Biochemist: The site on this Paenibacillus Cu-Zn superoxide dismutase mixes hydrophobic side chains with charges, mostly on loops. How can a nanobody cover the greasy parts while satisfying the polar groups beside them?

The target sequence is: MKSLTIIMTVSLGLLALTGCQNVKSAATTEAASPPSELKVSLIGMSGQSIGTAKLTSVQEGVQIELQVSGLTPGLHGLHFHEKAICEAPSFESAGAHFNPMKKEHGFLNPKGAHAGDLPNLVVDEQGNGKFNAITKAVVMLPNKSNSLLKQGGTSLVIHEKEDDLKTDPTGNSGKRIACGAVK

The starting nanobody is: QVQLVESGGGLVQAGGSLRLSCTASGRTISSDIMAWFRQAPGKERDRVSAIIGGGVNTWYHDSVKGRFTISRDNAKNTVYLQMNSLKPEDTAVYYCAADRYFGGFGEEDYDYWGQGTQVTVSS

The two are predicted to dock like this:
Amino acid sequence: MKSLTIIMTVSLGLLALTGCQNVKSAATTEAASPPSELKVSLIGMSGQSIGTAKLTSVQEGVQIELQVSGLTPGLHGLHFHEKAICEAPSFESAGAHFNPMKKEHGFLNPKGAHAGDLPNLVVDEQGNGKFNAITKAVVMLPNKSNSLLKQGGTSLVIHEKEDDLKTDPTGNSGKRIACGAVK
Amino acid sequence: QVQLVESGGGLVQAGGSLRLSCTASGRTISSDIMAWFRQAPGKERDRVSAIIGGGVNTWYHDSVKGRFTISRDNAKNTVYLQMNSLKPEDTAVYYCAADRYFGGFGEEDYDYWGQGTQVTVSS
């Protein structure tokens, strides 16, 4: 709705330096380049901030740098989910694991993996989690089926238990304890 | 430059054992998905076993469950495949591979490959 008017107004507000440069045509115009870097704010089950992730487009795929606190020590499932909607406390609003290629869960499953599948997050004895990995299974170009920035976005979700990396549909990782919208 | 180097292949009688080793150089493989693949004559290359993390997250093809054990020694940057109760059907070139970027299950998702080591099991 109002895409042409909203785009021009939002471009002036966000892209004040470059928004007016795209006066080529009223016909179909290619979208502006997607961000190469995106900050994700994660909330816990009470709606409290627990930390952030930085998503960066790199040659090999998307680099994920995550820092969170206030979690139980040990391994936690970590996945991209299909909707950028983080309604505490359950985060069911985030939908299922992001799975545009219609695969099963897990790197150790012959029918896997989901594009949104990731290694487990390790949380130390102080309740702090740090994660740094590059996945080639997703991109941030919005016009790709495996895009984290597709229509409706995606979310980054932390689960209460370790992901076994093989059992469909969730790796037995339990309930969702944190969520950050990717949009 | 990342290199994966397999060793420990050879000729063995049916019922025997071999231990394959895969040593990495150029990067630490402790956070990668590590796998052994094999290719028998006239067949596609298939994943035989895989390991993620500290060793509790393992996978075995049904044809080798109970006979093969994958393990890793992160201090030596090495992955092992202990192969017991070998059968002629286990005859293949065995490859070590690493999925650094978490692409998935198939061989196209593995980013680094060794040269392979021949395992031959005689009747």
């Amino acid at each position: 709705m109002k895409s042409l008017t909203i785009i021009m107004t939002v471009s002036l507000g966000l892209l004040a330096l470059t928004g007016c440069q795209n006066v080529k045509s009223a016909a179909t115009t290619e979208a502006a380049s997607p961000p190469s870097e995106l900050k994700v704010s994660l909330i816990g089950m009470s709606g409290q901030s627990i930390g952030t992730a930085k998503l960066t487009s790199v040659q090999e795929g998307v680099q994920i740098e995550l820092q969170v606190s206030g979690l139980t020590p040990g391994l936690h499932g970590l996945h991209f989910h299909e909707k950028a909607i983080c309604e505490a406390p359950s985060f069911e609003s985030a939908g299922a694991h992001f799975n545009p290629m219609k695969k099963e869960h897990g790197f150790l499953n012959p029918k896997g993996a989901h594009a949104g599948d990731l290694p487990n997050l390790v949380v130390d004895e102080q309740g702090n989690g740090k994660f740094n990995a590059i996945t080639k299974a997703v991109v941030m170009l919005p016009n790709k089926s495996n895009s984290l920035l597709k229509q409706g976005g995606t979310s980054l979700v932390i689960h209460e238990k370790e992901d076994d990396l093989k059992t469909d549909p969730t790796g037995n990782s339990g309930k969702r304890i944190a969520c950050g919208a990717v949009k | 430059q990342v290199q994966l180097v397999e060793s420990g292949g050879g000729l063995v009688q049916a019922g025997g054992s071999l231990r394959l080793s895969c040593t990495a150089s150029g990067r630490t493989i402790s956070s990668d998905i590590m796998a052994w693949f094999r290719q028998a004559p006239g067949k596609e290359r298939d994943r035989v076993s895989a390991i993620i993390g500290g060793g509790v997250n393992t996978w075995y093809h049904d044809s080798v469950k109970g006979r093969f054990t994958i393990s890793r020694d992160n201090a030596k940057n090495t992955v092992y495949l202990q192969m017991n109760s070998l059968k002629p059907e286990d005859t293949a070139v065995y490859y070590c591979a690493a999925d650094r970027y978490f692409g998935g299950f198939g061989e196209e998702d593995y980013d680094y490959w060794g040269q392979g080591t021949q395992v031959t099991v005689s009747s």

Structural biologist: All the structures and binding outcomes here are computed estimates, and none has been measured. Numbering runs sequentially along each chain, without an antibody scheme.

Biochemist: What does N57I do in the binder's CDR2 loop?

Structural biologist: Asn57 rests against target Leu165. With the substitution, the modelled interface improves. Ile57 keeps that contact and adds target Leu108 and Asp164, while binder Trp59 trades contact with target Pro110 for a hydrogen bond to the Leu108 backbone. A hydrocarbon probably suits the neighbouring leucines better than an amide. This mutant becomes the parent sequence, the basis for comparison.

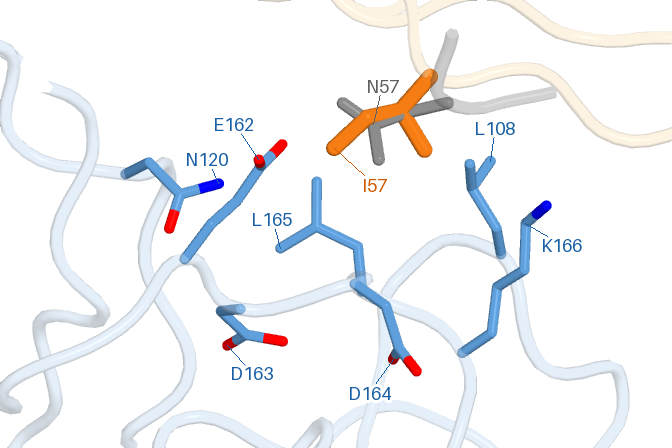
N57I, with the old side chain gray, the new one orange, and target residues including Leu108, Asp164 and Leu165 blue. The close-ups each come from a single predicted structure, whose polar contacts are dashed; only those that persist from model to model count as bonds in the text.

Biochemist: And G54P, in the same loop?

Structural biologist: Gly54 only grazes target Leu75. The mutant comes out ahead in the prediction. Pro54 sits against target Leu75, Asn120 and Val122, although the Trp59 hydrogen bond disappears. The ring adds nonpolar surface and may also stiffen the loop. It joins the parent sequence.

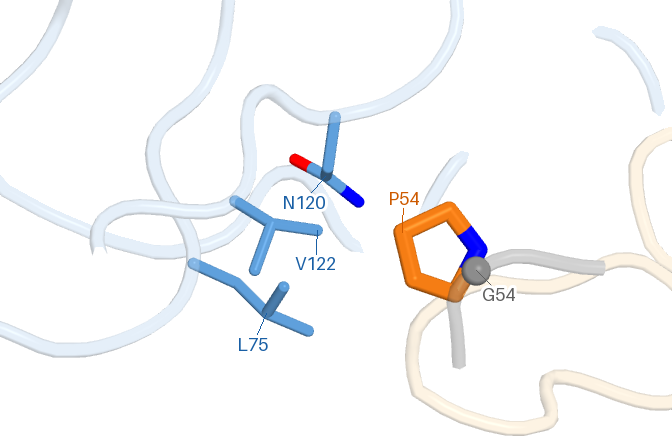
G54P beside target Leu75, Asn120 and Val122.

Biochemist: What about I33L in CDR1 with D99Q in CDR3?

Structural biologist: Ile33 leans on target Phe107, and Asp99 has no steady target partner. The pair outperforms the parent sequence in silico and is kept. Both new residues brush Phe107, and Leu33 also skims target Leu108. Binder Phe102 gains contact with target Ala133 and a main-chain hydrogen bond with Ile134, while binder Tyr101 still bonds to target Lys136, though no longer backbone to backbone. CDR3 may settle better, but neither substitution can be credited alone.

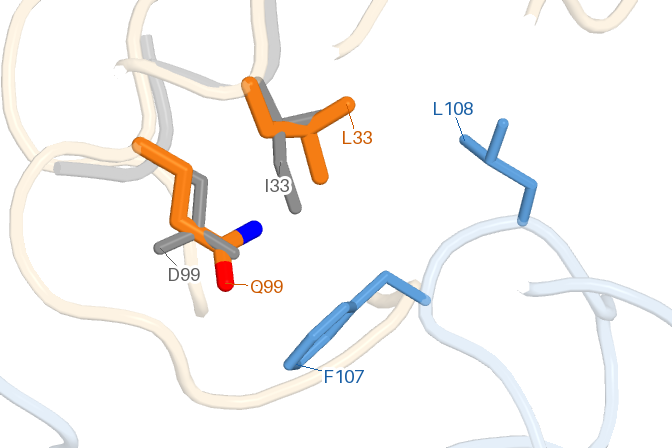
I33L and D99Q with target Phe107 and Leu108.

Biochemist: How does G53A in CDR2 fare?

Structural biologist: Gly53 lightly touches target Pro119. Predicted binding is essentially unchanged. Ala53 makes the same glancing contact, so the methyl seems tolerated without adding much. The parent sequence keeps glycine.

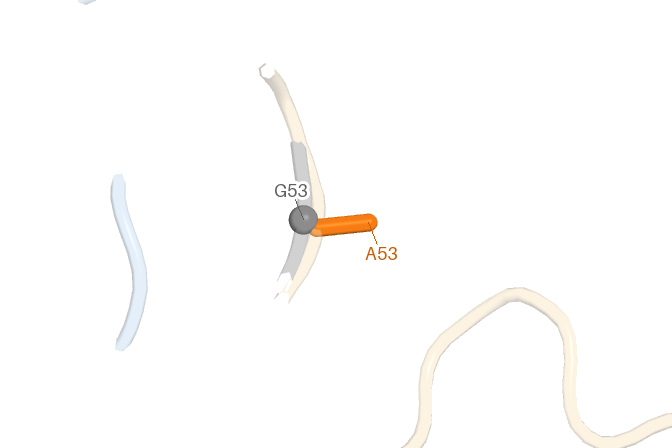
G53A, with no target residue near enough to be drawn.

Biochemist: Suppose A50L in CDR2 is combined with G103F in CDR3.

Structural biologist: Ala50 skims target Leu108, and Gly103 lies lightly against target Phe107, Ala113, Lys136 and Ala137. The mutant falls far behind in the prediction. It has no reliable placement, so its contacts cannot be read. Either small residue may occupy a space too tight for a bulky replacement.

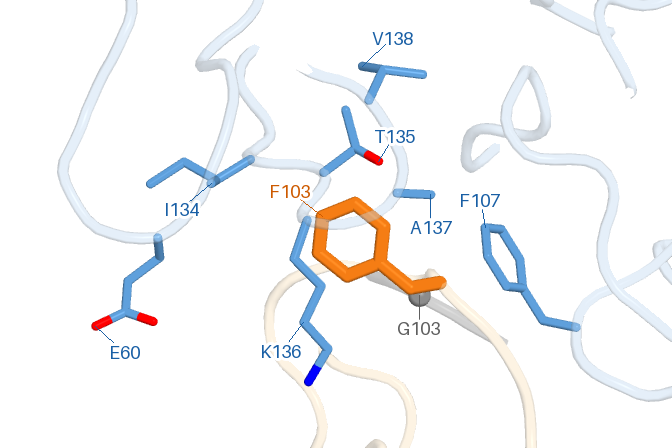
G103F laid onto the parent sequence's pose, near target Phe107, Lys136 and Ala137.

Biochemist: What happens with T58L in CDR2 and Y110L in CDR3?

Structural biologist: Thr58 hydrogen-bonds through its backbone to target Lys166, and Tyr110 grazes target Lys136. The modelled interface deteriorates sharply. Neither leucine holds a steady target contact, and binder Phe105 loses target Asn109 and Pro110. Leucine has the same backbone groups as threonine, so the effect may be indirect, through altered support for the loops.

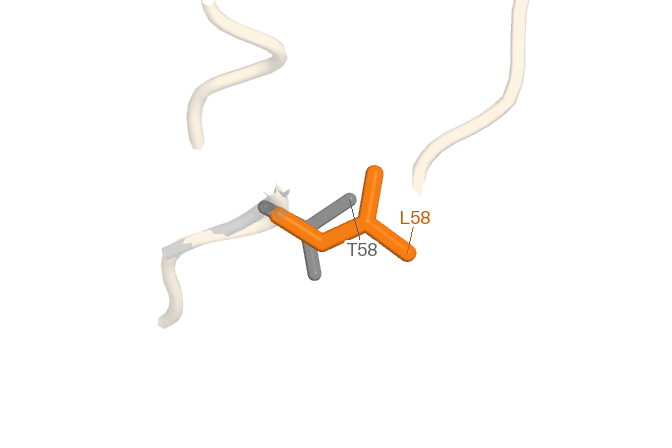
T58L, with the old binder laid onto the new pose and no target residue close enough to draw.

Biochemist: And G55V in CDR2 with F102M in CDR3?

Structural biologist: Gly55 brushes target Leu75. Phe102 nestles against target Phe107, Pro119 and Ala133, and its backbone bonds to Ile134, Thr135 and Lys136. This pair is predicted to diminish binding greatly. Met102 keeps those bonds but loses Ala133. Val55 now meets Leu75, while binder Pro54 loses Leu75 and Asn120, and binder Ile52 loses target Leu108. Trp59 regains its hydrogen bond. Valine may displace its neighbours, or methionine may fill the ring's space poorly.

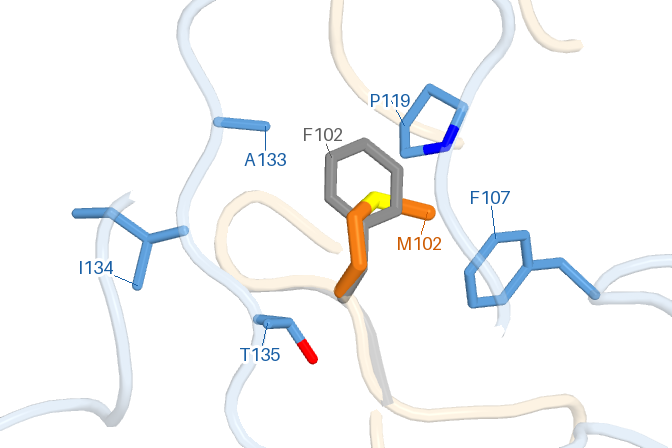
F102M among target Phe107, Pro119, Ala133, Ile134 and Thr135.

Biochemist: What of Y101R and G104F, both in CDR3?

Structural biologist: Tyr101 lies against target Glu60, Ile134 and Lys136, with a backbone hydrogen bond to the lysine. Gly104 skims target Phe107, Gly112 and Ala113. In silico, the mutant underperforms by a wide margin. The binder shifts, leaving Arg101 just touching target Leu75 and Glu162, and Phe104 just touching Val122. Binder Ile52 swaps target Leu108 and Leu165 for Pro119, and Pro54 loses Leu75. The new charge or bulk probably prevents CDR3 from seating as before.

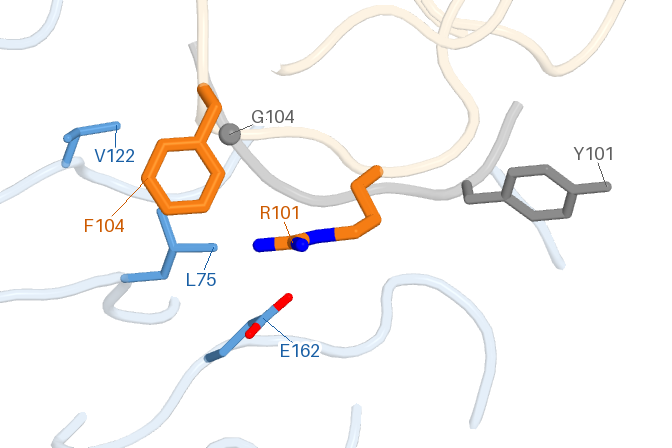
Y101R and G104F near target Leu75, Val122 and Glu162, with the old binder laid onto the new pose.

Biochemist: What does F102H do by itself?

Structural biologist: It replaces the ring lying against target Phe107, Pro119 and Ala133. Predicted binding drops steeply, and no trustworthy pose emerges. Histidine is aromatic but smaller and more polar, which suggests this patch needs a large hydrophobic surface.

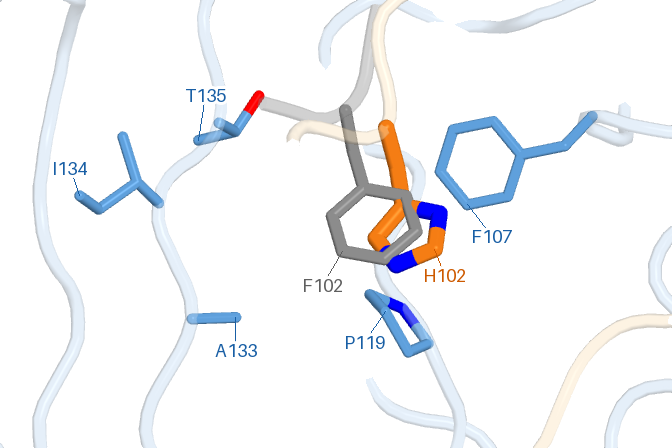
F102H with target Phe107, Pro119 and Ala133.

Biochemist: And Y101L alone?

Structural biologist: Tyr101 spans target Glu60, Ile134 and Lys136. The mutant comes out far behind in the prediction. Leu101 touches the same residues but loses the backbone hydrogen bond to Lys136. A new salt bridge from binder Arg100 to Glu60 does not compensate, nor does closer contact between binder Asp109 and Lys136. Tyrosine's ring may hold the backbone in position for bonding.

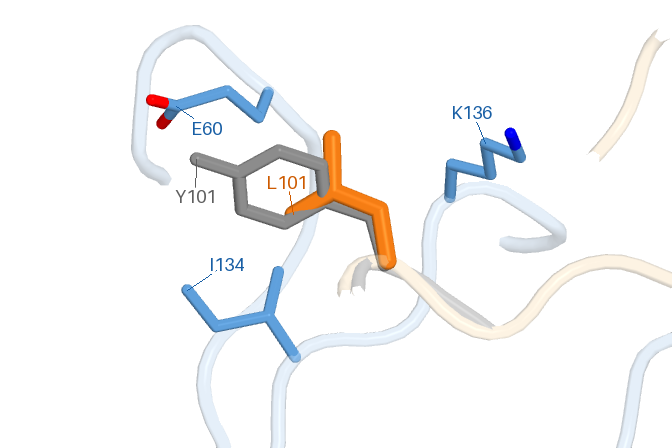
Y101L beside target Glu60, Ile134 and Lys136.

Biochemist: How about F102I with F105L, also in CDR3?

Structural biologist: Phe102 occupies the patch around target Pro119, and Phe105 covers target Leu108, Asn109 and Pro110. The modelled interface deteriorates severely. Leu105 retains those partners, but Ile102 keeps only target Phe107, without the backbone bonds. Binder Tyr101, Asp109 and Asp111 also lose their polar links to target Lys136. The phenylalanines may help position the whole loop, though their effects are not separated here.

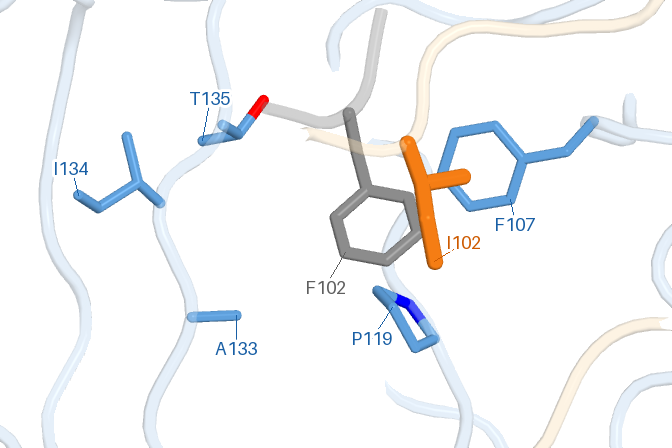
F102I with target Phe107, Pro119, Ala133 and Ile134.

Biochemist: What comes of L33F in CDR1 plus E107D in CDR3?

Structural biologist: Leu33 grazes target Phe107 and Leu108, while the binder's own Glu107 has no steady target contact. The mutant underperforms in silico. Phe33 presses more fully on both target residues, and Asp107 remains unengaged, so the contacts do not explain the decline.

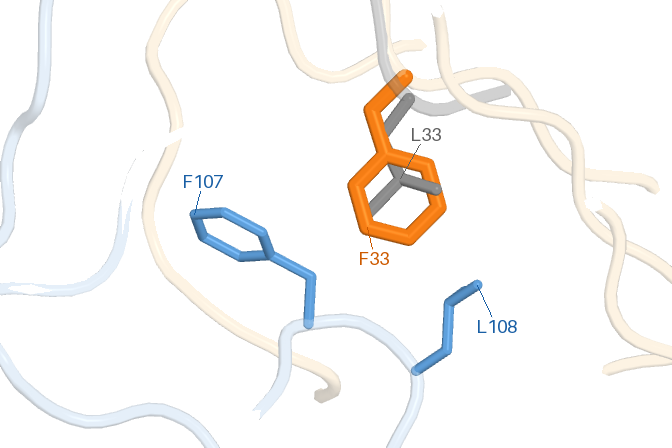
L33F beside target Phe107 and Leu108.

Biochemist: And F105L with D111N in CDR3?

Structural biologist: Phe105 lies along target Leu108, Asn109 and Pro110, and Asp111 forms a salt bridge with target Lys136. Together, the substitutions are predicted to diminish binding sharply. Leu105 contacts target Phe107 and Leu108, and neutral Asn111 has no steady partner. Binder Tyr101 and Asp109 lose their backbone bonds to Lys136, although Asp109 gains a salt bridge there and Trp59 reaches Pro110. Both mutants carrying Leu105 disturb the lysine's bonds, so the missing charge may be only part of the cause.

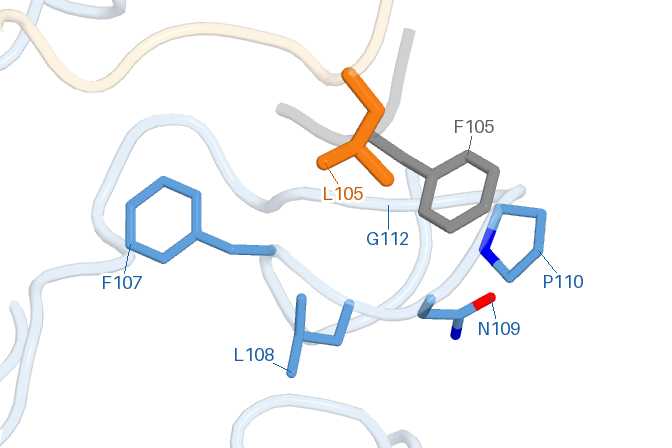
F105L with target Phe107, Leu108, Asn109 and Pro110.

Biochemist: What if L33F accompanies F102S?

Structural biologist: Leu33 skims target Phe107 and Leu108, while Phe102 meets target Phe107, Pro119 and Ala133. This mutant trails far behind in the prediction. It adopts a different pose, with Phe33 on target Leu165 and Ser102 faintly touching target Leu75, Asn120 and Glu162. Losing the hydrophobic anchor is a likely cause, consistent with the histidine result.

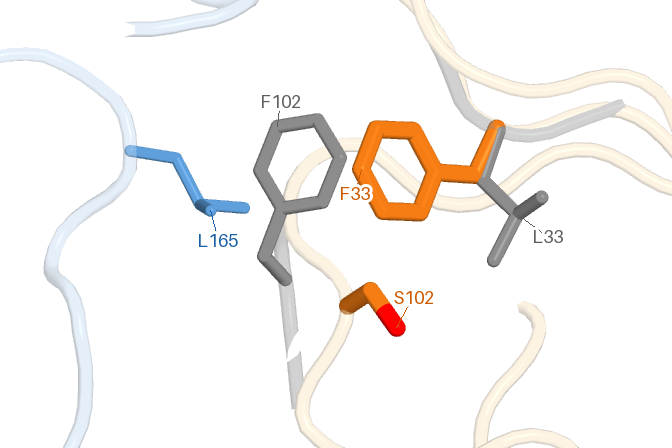
F102S and L33F with target Leu165, the old binder laid onto the new pose.

Biochemist: And L33E?

Structural biologist: Leu33 sits at the edge of target Phe107 and Leu108. The mutant underperforms heavily in silico, with no dependable pose. A carboxylate would probably pay a high price for shedding water beside those nonpolar residues.

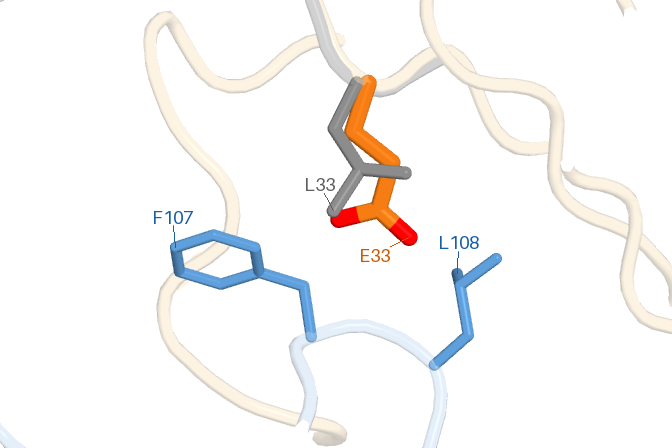
L33E laid onto the parent sequence's pose, beside target Phe107 and Leu108.

Biochemist: Which design is best overall?

Structural biologist: The one carrying I33L, G54P, N57I and D99Q. It comes out far ahead of the start in the prediction, with a confidently modelled interface.

Its sequence is: QVQLVESGGGLVQAGGSLRLSCTASGRTISSDLMAWFRQAPGKERDRVSAIIGPGVITWYHDSVKGRFTISRDNAKNTVYLQMNSLKPEDTAVYYCAAQRYFGGFGEEDYDYWGQGTQVTVSS

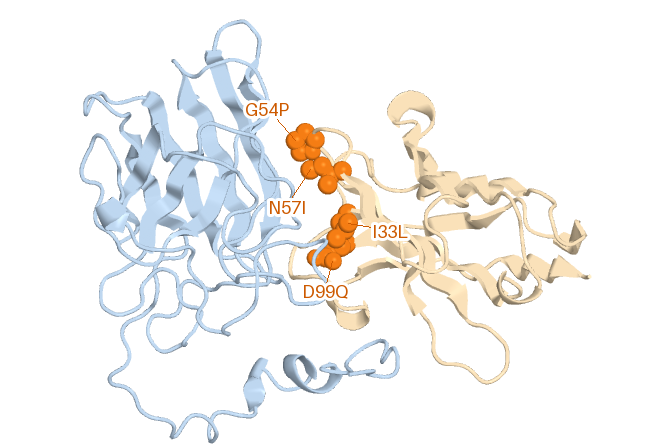
The final complex, with the target pale blue, the binder pale orange, and side chains that differ from the start as orange spheres.

Biochemist: So what does this target want from a binder?

Structural biologist: The predictions favor a nonpolar CDR2 face, with Pro54 against target Leu75 and Val122, and Ile52, Ile57 and Trp59 covering the patch formed by target Leu108 and Leu165. Binder Thr58 adds a backbone bond to target Lys166. In CDR3 they favor tyrosine at 101 and phenylalanine at 102, whose rings fit the surface while their backbones bond to the target stretch from Ile134 to Lys136. Binder Asp109 and Asp111 complete the network around that lysine. Support for keeping Thr58, aromatic Phe105, acidic Asp111, and Leu33 with Gln99 comes largely from paired substitutions.

The models argue against a negative charge at binder position 33, smaller or more polar replacements for Phe102, and leucine at 101. Less certainly, they disfavor bulk at binder positions 50, 55, 103 and 104. Above all, they favor added hydrophobic contact that leaves CDR3 seated and hydrogen-bonded to the target.